# Designing an antibody against ribosomal protein uL24, one mutation at a time

The target is large ribosomal subunit protein uL24 from Acidobacteriota: MRLRKNDLVEVIAGRDKGRRGRIIKVLPEAGRVIVQGVGFVKRHTRPNPQRNIKGGIAEREAPIHVSNVMIVSPDDDKRTRIGSKILPDGRKVRVGRRGSEVLDK

The starting binder is an antibody Fv with a heavy and a light chain: VH: EVQLVESGGGLVQPGGSLRLSCAASGFTSSNDDVHWVRQAPGKGLEWVASINLNNGNTYYADSVKGRFTISADTSKNTAYLQMNSLRAEDTAVYYCARYIFGSDDSGYYRVDYWGQGTLVTVSS VL: DIQMTQSPSSLSASVGDRVTITCRASQSIYGSLAWYQQKPGKAPKLLIYSASSLASGVPSRFSGSRSGTDFTLTISSLQPEDFATYYCQQIDYSTQLYTFGQGTKVEIK

Computed backbone of the complex, before any changes:
Amino acid sequence: MRLRKNDLVEVIAGRDKGRRGRIIKVLPEAGRVIVQGVGFVKRHTRPNPQRNIKGGIAEREAPIHVSNVMIVSPDDDKRTRIGSKILPDGRKVRVGRRGSEVLDK
Amino acid sequence: EVQLVESGGGLVQPGGSLRLSCAASGFTSSNDDVHWVRQAPGKGLEWVASINLNNGNTYYADSVKGRFTISADTSKNTAYLQMNSLRAEDTAVYYCARYIFGSDDSGYYRVDYWGQGTLVTVSS
Amino acid sequence: DIQMTQSPSSLSASVGDRVTITCRASQSIYGSLAWYQQKPGKAPKLLIYSASSLASGVPSRFSGSRSGTDFTLTISSLQPEDFATYYCQQIDYSTQLYTFGQGTKVEIK
Repeated sequence: MRLRKNDLVEVIAGRDKGRRGRIIKVLPEAGRVIVQGVGFVKRHTRPNPQRNIKGGIAEREAPIHVSNVMIVSPDDDKRTRIGSKILPDGRKVRVGRRGSEVLDK
Repeated sequence: EVQLVESGGGLVQPGGSLRLSCAASGFTSSNDDVHWVRQAPGKGLEWVASINLNNGNTYYADSVKGRFTISADTSKNTAYLQMNSLRAEDTAVYYCARYIFGSDDSGYYRVDYWGQGTLVTVSS
Repeated sequence: DIQMTQSPSSLSASVGDRVTITCRASQSIYGSLAWYQQKPGKAPKLLIYSASSLASGVPSRFSGSRSGTDFTLTISSLQPEDFATYYCQQIDYSTQLYTFGQGTKVEIK
């Protein structure tokens, strides 16, 4: 999966289309991500006293399929598809398709 | 143990410049956001700027756009706030903060880390 | 820009009182709101994130709720250590800003 935790993404389809948030969890086997502030639903939540979670019905961000989001480029603040390139120092980085902007710093 | 320490504050004349530093220790990841939040004497909190350490995305409050630049050197675990064209209304304690999301079997959770602040005084 | 209107600006209360503080967003931010406590000379401390989720180590007398763009922090039974200033902060990236409310000072009656 080319999306990473803490990437800024924009929702491109569905009920939250146009909303933005940072990825807080990546679910690679499901092809899904949890995005802060996006996809709030009411769900049964298991108790977790260590994390101060009481359980029961709570409103929380649900997983969203990666096909429904796109990374936002820092260069122009617009969503873009992800490519890759190898920098002169040998590092492989993600790039946007417009203007070949580097998405990783 | 995780710590954030701000430095670089001081007295400066209007129109001057300062660079603040936020040194992090005990963090295992460089992918978290860093925020600068300020508080003028006797006033409330004001968010100033943020940087996503994963990709370099930056955002600024309108009050500082064009005058302040947030940056980071991940090899030194340090973020910076370059403040140019300073004004009296920029007088404040400047905090750095990191908002970190962890995850486990129960889902996700948020942890904040804050420094103790550094005072910037802009005065003739 | 998004504005966060916090009320009241101050209140006086006694130990044991139920305290309610509100914050209104000028536009929808869904549940993207945090609450902080700040004592004089200290950095803010996170109490609530995502409108209603308690941060680690925060006592259960603190709770947060949301109705549309109206957000509420409640302290069910005020304790001596709860005399402080409280702030809401919107954290909705769709705004590209992390705007704070004006603050609410909770003082001893």

Numbering runs sequentially along each chain. Every structure and binding verdict here comes from computation, and none has been measured.

The site is rich in arginine and lysine, with nonpolar residues scattered among them. In the starting model, the heavy chain's CDR-H1 and CDR-H2 loops gather around target N6, L8, R22 and P74, while CDR-H3 reaches across I24 and K25 to R51 and R60. The light chain covers target R19 through R22, F40 and N52. Each variant is compared with the working design, the highest-ranked sequence up to that point.

## 1. Heavy Y108N

Heavy Y108N is expected to be a much weaker binder. This CDR-H3 tyrosine rests against target I24, I34 and R60 and hydrogen-bonds to E61, while its backbone bonds to R60. With asparagine, the antibody has no reliable placement on the target. The small amide probably cannot replace the ring's broad surface or its reach.

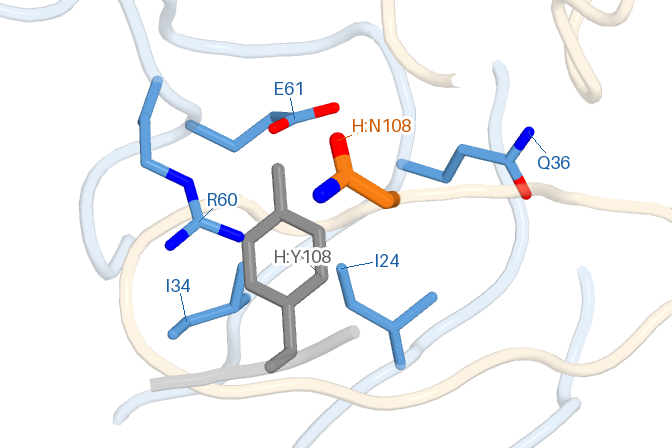
Heavy Y108N laid onto the earlier design's pose, with the old side chain in gray, the new one in orange, and target I24, I34, R60 and E61 in blue. Only one of the repeated predictions is pictured each time, with dashes for its possible hydrogen bonds; the text follows the consensus of the predictions, so the two can differ.

## 2. Light Y98R

Light Y98R is predicted to be strongly deleterious. The tyrosine, in CDR-L3, has no consistent contact with the target, yet replacing it leaves the binding mode uncertain, so lost contacts cannot explain the result. The ring may support neighboring loops, or a positive charge may be unwelcome near target R22.

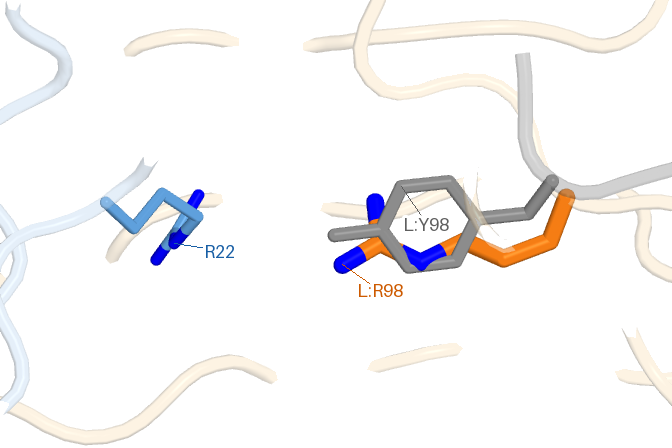
Light Y98R with target R22.

## 3. Heavy S103F

Heavy S103F ranks lower. The serine in CDR-H3 lies against target K25, and phenylalanine keeps that contact while also reaching I34. However, heavy Y108 loses its own contact with I34, and heavy D104 loses its backbone hydrogen bond to K25. The added bulk seems to win its contact at the expense of its neighbors.

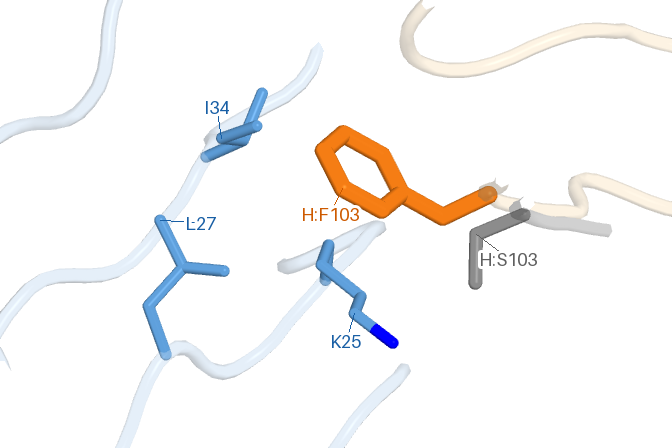
Heavy S103F among target K25, L27 and I34.

## 4. Light S32R

With light S32R, predicted binding is reduced. This CDR-L1 serine only grazes target R19, G37 and F40, whereas arginine extends to hydrogen-bond with the backbone of R20. Meanwhile, the salt bridge from light R66 to target E59 disappears, as do hydrogen bonds from heavy D104 to target K25 and heavy S106 to target N48. Accommodating a long, positive side chain may shift the whole antibody.

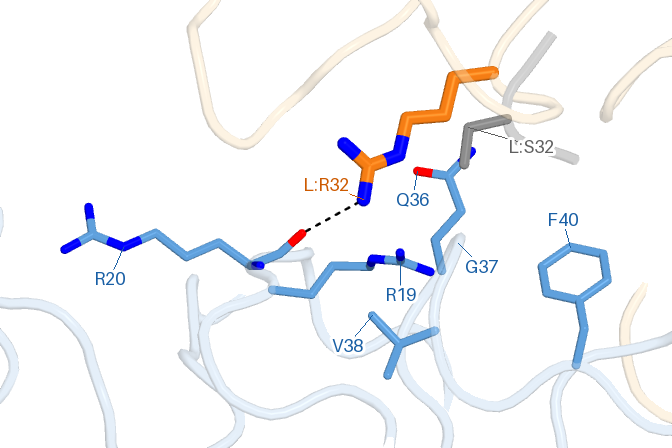
Light S32R near target R19, R20, G37 and F40.

## 5. Heavy Y109V

Heavy Y109V is expected to be a weaker binder. The CDR-H3 tyrosine both leans on target R51 and hydrogen-bonds to it, and the valine variant yields no dependable model of the complex. Aromatic rings make good partners for arginine's flat, charged tip, and valine likely falls short because it has neither a ring nor a hydroxyl.

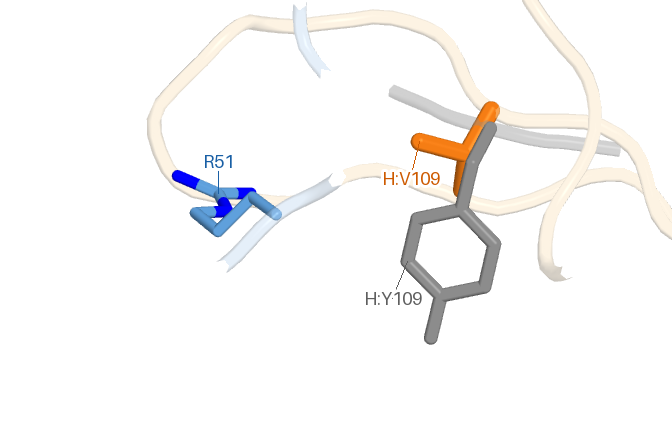
Heavy Y109V beside target R51.

## 6. Heavy D104S

Heavy D104S is predicted to be deleterious. The aspartate in CDR-H3 hydrogen-bonds to target N48 and, through its backbone, to K25. Serine keeps only the N48 bond, and heavy S106 loses its own bond to that residue. The negative charge may help hold this stretch of loop against a basic surface that includes target R51.

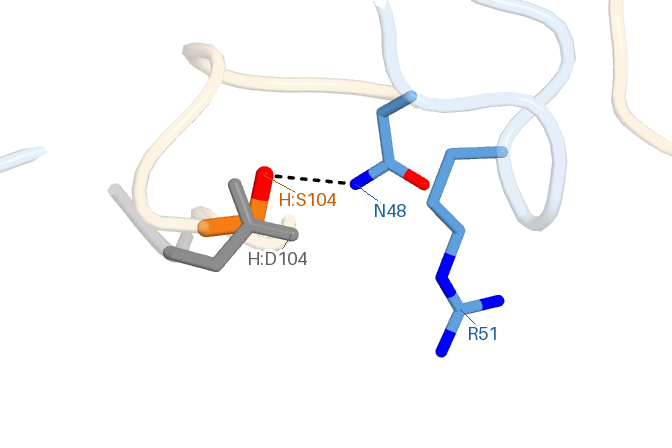
Heavy D104S with target N48 and R51.

## 7. Heavy S103K

Predicted binding is sharply reduced by heavy S103K. Where serine sits against target K25, lysine leaves the antibody without a well-defined position. Together with the phenylalanine result, this suggests that large side chains fit poorly here, and repulsion between the two lysines could account for the steeper drop.

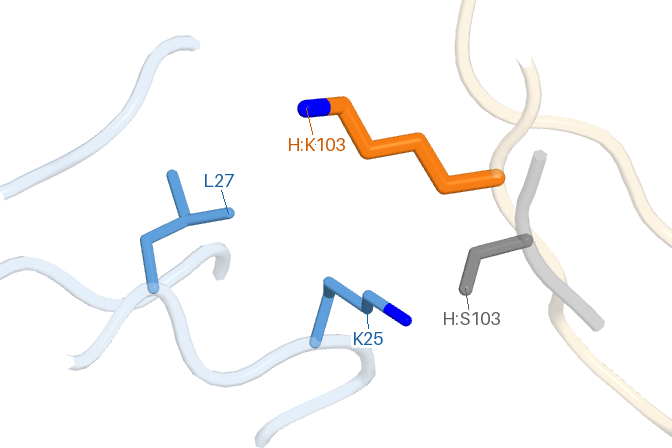
Heavy S103K next to target K25 and L27.

## 8. Heavy N55D

The heavy N55D variant ranks lower. The CDR-H2 asparagine lightly brushes target D7, L8, P74, L103 and K105, and with aspartate the complex cannot be modelled with confidence. Those faint contacts offer little explanation. Possibly the new charge is repelled by target D7, or the loop needs the hydrogen-bond donor that the amide provides.

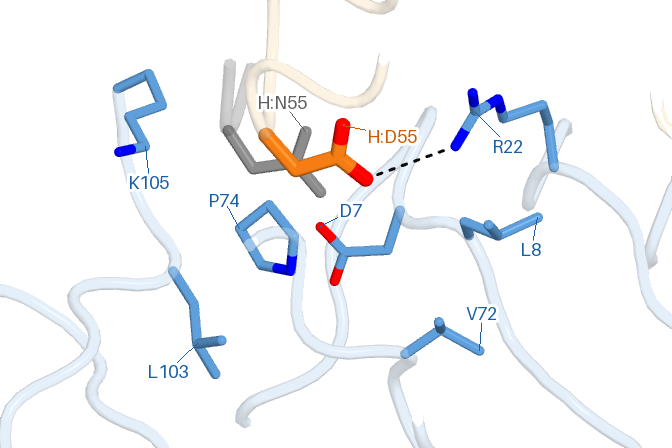
Heavy N55D surrounded by target D7, L8, P74, L103 and K105.

## 9. Heavy G107D

Heavy G107D is expected to be a stronger binder. The CDR-H3 glycine makes only glancing contact with target K25, while aspartate forms salt bridges with R43 and R60. Heavy D105 also gains a backbone hydrogen bond to target K25, although heavy S106 gives up its bond to N48.

The likely advantage is that this negative charge has arginines within direct reach, at a position that previously had no side chain. The mutation joins the working design.

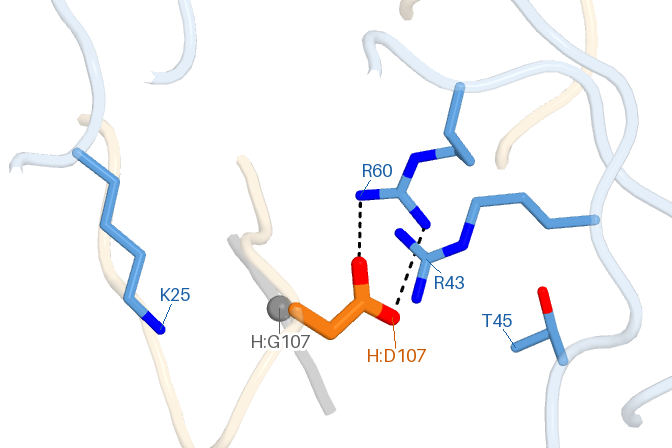
Heavy G107D with target K25, R43, T45 and R60.

## 10. Light S32K

Light S32K lowers the ranking. Serine scarcely meets target G37 and F40, whereas lysine presses against G37 and hydrogen-bonds to the backbone of R20. Light S94 gains contact with target R20 too, but heavy N52 and N54 lose interactions with target N6, and heavy D33 loses its packing against R22. As with arginine, a long basic residue here appears to gain locally while unsettling the heavy chain.

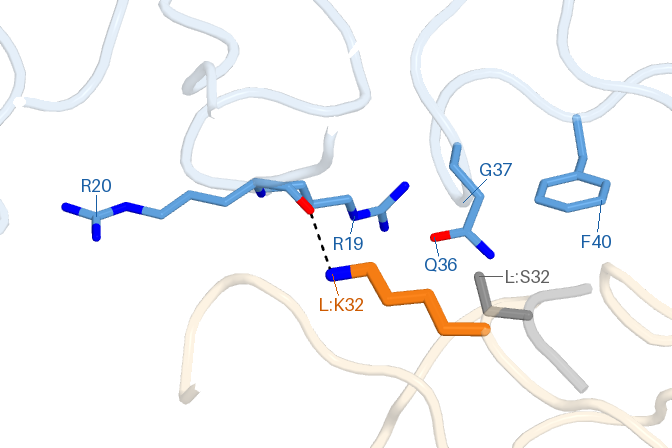
Light S32K near target R19, R20, G37 and F40.

## 11. Heavy N52Y

For heavy N52Y, the prediction is a weaker binder. Asparagine in CDR-H2 hydrogen-bonds to the backbone of target N6, and tyrosine trades that bond for contact with R22. Heavy D33 no longer lies against R22, and hydrogen bonds from heavy N54 to target D7 and heavy Y59 to target D77 vanish. The ring probably crowds a polar network that suits a compact amide.

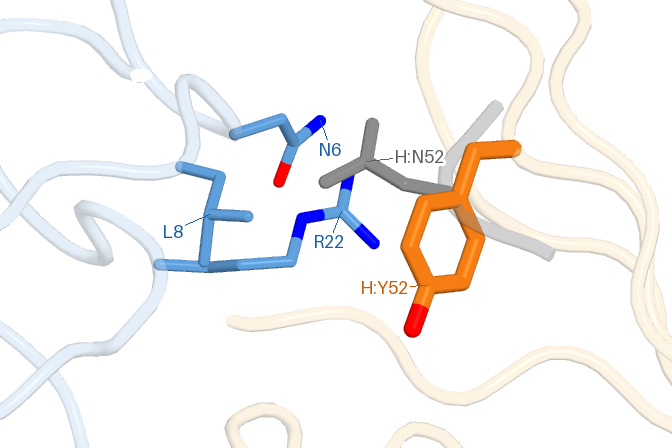
Heavy N52Y among target N6, L8 and R22.

## 12. Heavy N57I

Predicted binding is improved with heavy N57I. The CDR-H2 asparagine already touches target L8 and P74, and isoleucine keeps both while adding V72. All are nonpolar, so a branched hydrocarbon is plausibly a better match than an amide.

Elsewhere, light Y93 gains a hydrogen bond to target R22, while salt bridges from heavy D33 to R22 and heavy D104 to R51 are lost. The working design now carries heavy G107D/N57I.

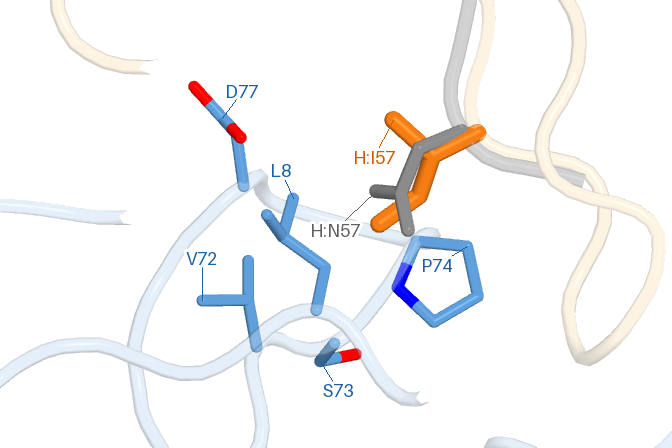
Heavy N57I with target L8, V72 and P74.

## 13. Light Y30W

Light Y30W is predicted to be neutral. Tyrosine in CDR-L1 lies against target R19 and F40. Tryptophan retains F40 and exchanges R19 for R15, while light Y93 loses its hydrogen bond to target R22. Either ring can apparently serve between a phenylalanine and an arginine, and the working design keeps tyrosine.

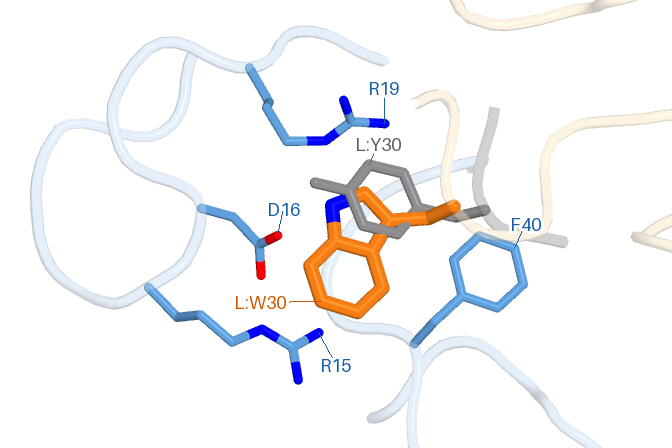
Light Y30W with target R15, R19 and F40.

## 14. Heavy Y99E

Heavy Y99E ranks far lower. This CDR-H3 tyrosine hydrogen-bonds to target R22 through its backbone, and the glutamate variant has no convincing bound arrangement. Glutamate could in principle make the same backbone bond, so the contact does not explain the drop. The ring may instead brace the base of the loop, a job that an acid would do poorly even with an arginine nearby.

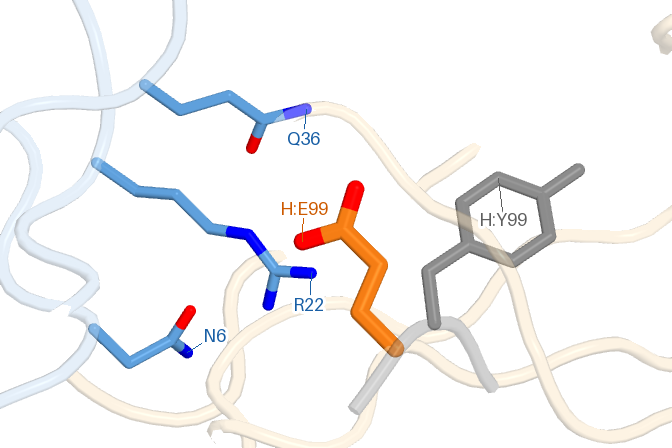
Heavy Y99E laid onto the earlier design's pose, with target N6, R22 and Q36.

## 15. Light G31Y

Light G31Y is predicted to be beneficial. Glycine in CDR-L1 hardly reaches target F40, but tyrosine settles against F40 and E59 and hydrogen-bonds to E59. It seems to fill unused space with a ring suited to the phenylalanine and a hydroxyl suited to the glutamate.

Heavy D33 regains its salt bridge with target R22, and heavy Y59 adds interactions with target R20 and D77. The losses are the hydrogen bond from heavy D33 to target N6 and the salt bridge from light R66 to target E59. Light G31Y is carried forward alongside heavy G107D/N57I.

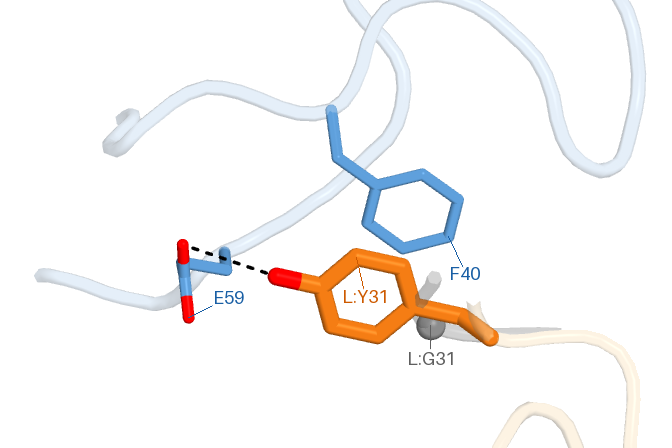
Light G31Y with target F40 and E59.

## 16. Heavy Y108D

Heavy Y108D is predicted to be highly deleterious. In the working design, tyrosine contacts target I24, R60 and E61, with hydrogen bonds to the latter two. Aspartate retains only I24 and brings its negative charge close to E61. Heavy N55 also loses contact with target V72 and L103, and gains such as a salt bridge from heavy D104 to target R51 do not compensate.

Since neutral asparagine also fares badly here, the missing ring is probably the main problem, with repulsion adding to it.

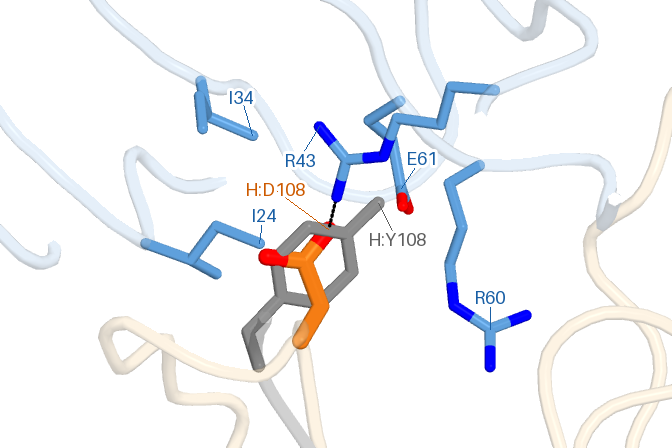
Heavy Y108D among target I24, I34, R43, R60 and E61.

## 17. Light Y31S

With light Y31S, predicted binding is reduced. Serine still touches target F40 and hydrogen-bonds to E59, but lacks the tyrosine's packing against E59. Farther away, the salt bridge to target R22 passes from heavy D33 to heavy D32, and heavy Y109 gains a hydrogen bond to target R51, while heavy N55 and Y59 lose packing against target L103 and D77, respectively.

Both glycine and serine rank below tyrosine, suggesting that the ring's surface matters beyond the hydrogen bond. The working design keeps light Y31.

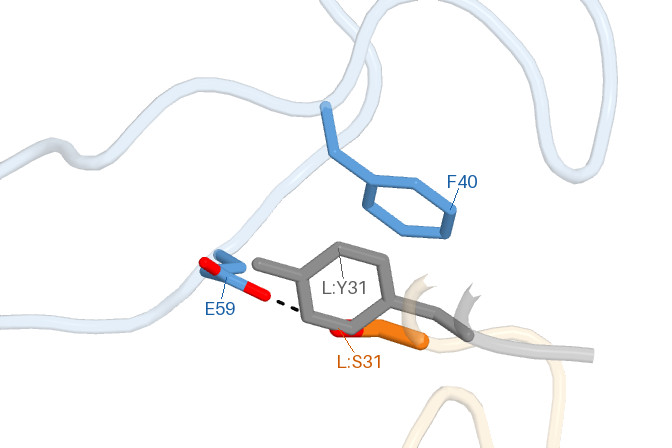
Light Y31S with target F40 and E59.

## The final design

The best design combines heavy G107D/N57I with light G31Y. It ranks far above the starting antibody, and its interface is predicted with confidence.

Its sequence is: VH: EVQLVESGGGLVQPGGSLRLSCAASGFTSSNDDVHWVRQAPGKGLEWVASINLNNGITYYADSVKGRFTISADTSKNTAYLQMNSLRAEDTAVYYCARYIFGSDDSDYYRVDYWGQGTLVTVSS VL: DIQMTQSPSSLSASVGDRVTITCRASQSIYYSLAWYQQKPGKAPKLLIYSASSLASGVPSRFSGSRSGTDFTLTISSLQPEDFATYYCQQIDYSTQLYTFGQGTKVEIK

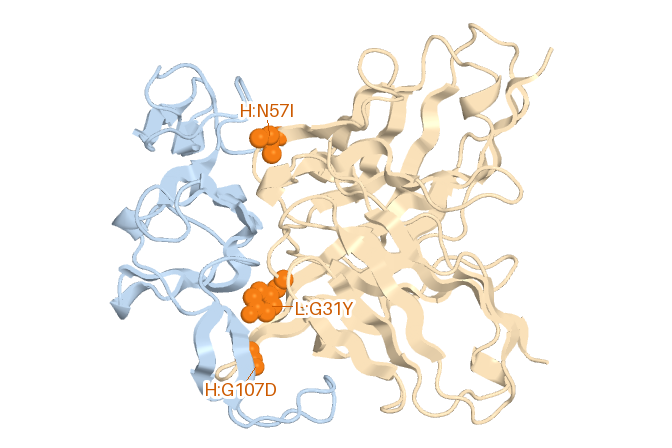
The final complex, with the target in pale blue, the binder in pale orange, and side chains that differ from the start as orange spheres.

## What this target wants from a binder

The predictions favor aromatic side chains at the main contact points: heavy Y108 across target I24, R60 and E61, heavy Y109 against target R51, and light Y31 against target F40 and E59. Light position 30 accepts tyrosine or tryptophan. Heavy Y99 and light Y98 also appear worth keeping, although their contacts do not reveal why.

In CDR-H2, the models prefer a nonpolar residue at heavy 57, facing target L8, V72 and P74, and asparagines at heavy 52 and 55. Negative charge is favored at heavy 107, within reach of target R60, and at heavy 104. Despite the target's basic character, acids are predicted to hurt at heavy 55, 99 and 108, so each charge needs a suitable local setting.

The changes to avoid, by these predictions, are replacing the key tyrosines with small or charged residues, adding bulk at heavy 52 or 103, and placing arginine or lysine at light 32. A new contact is favored when it suits the target's local chemistry and leaves most of the surrounding interface in place.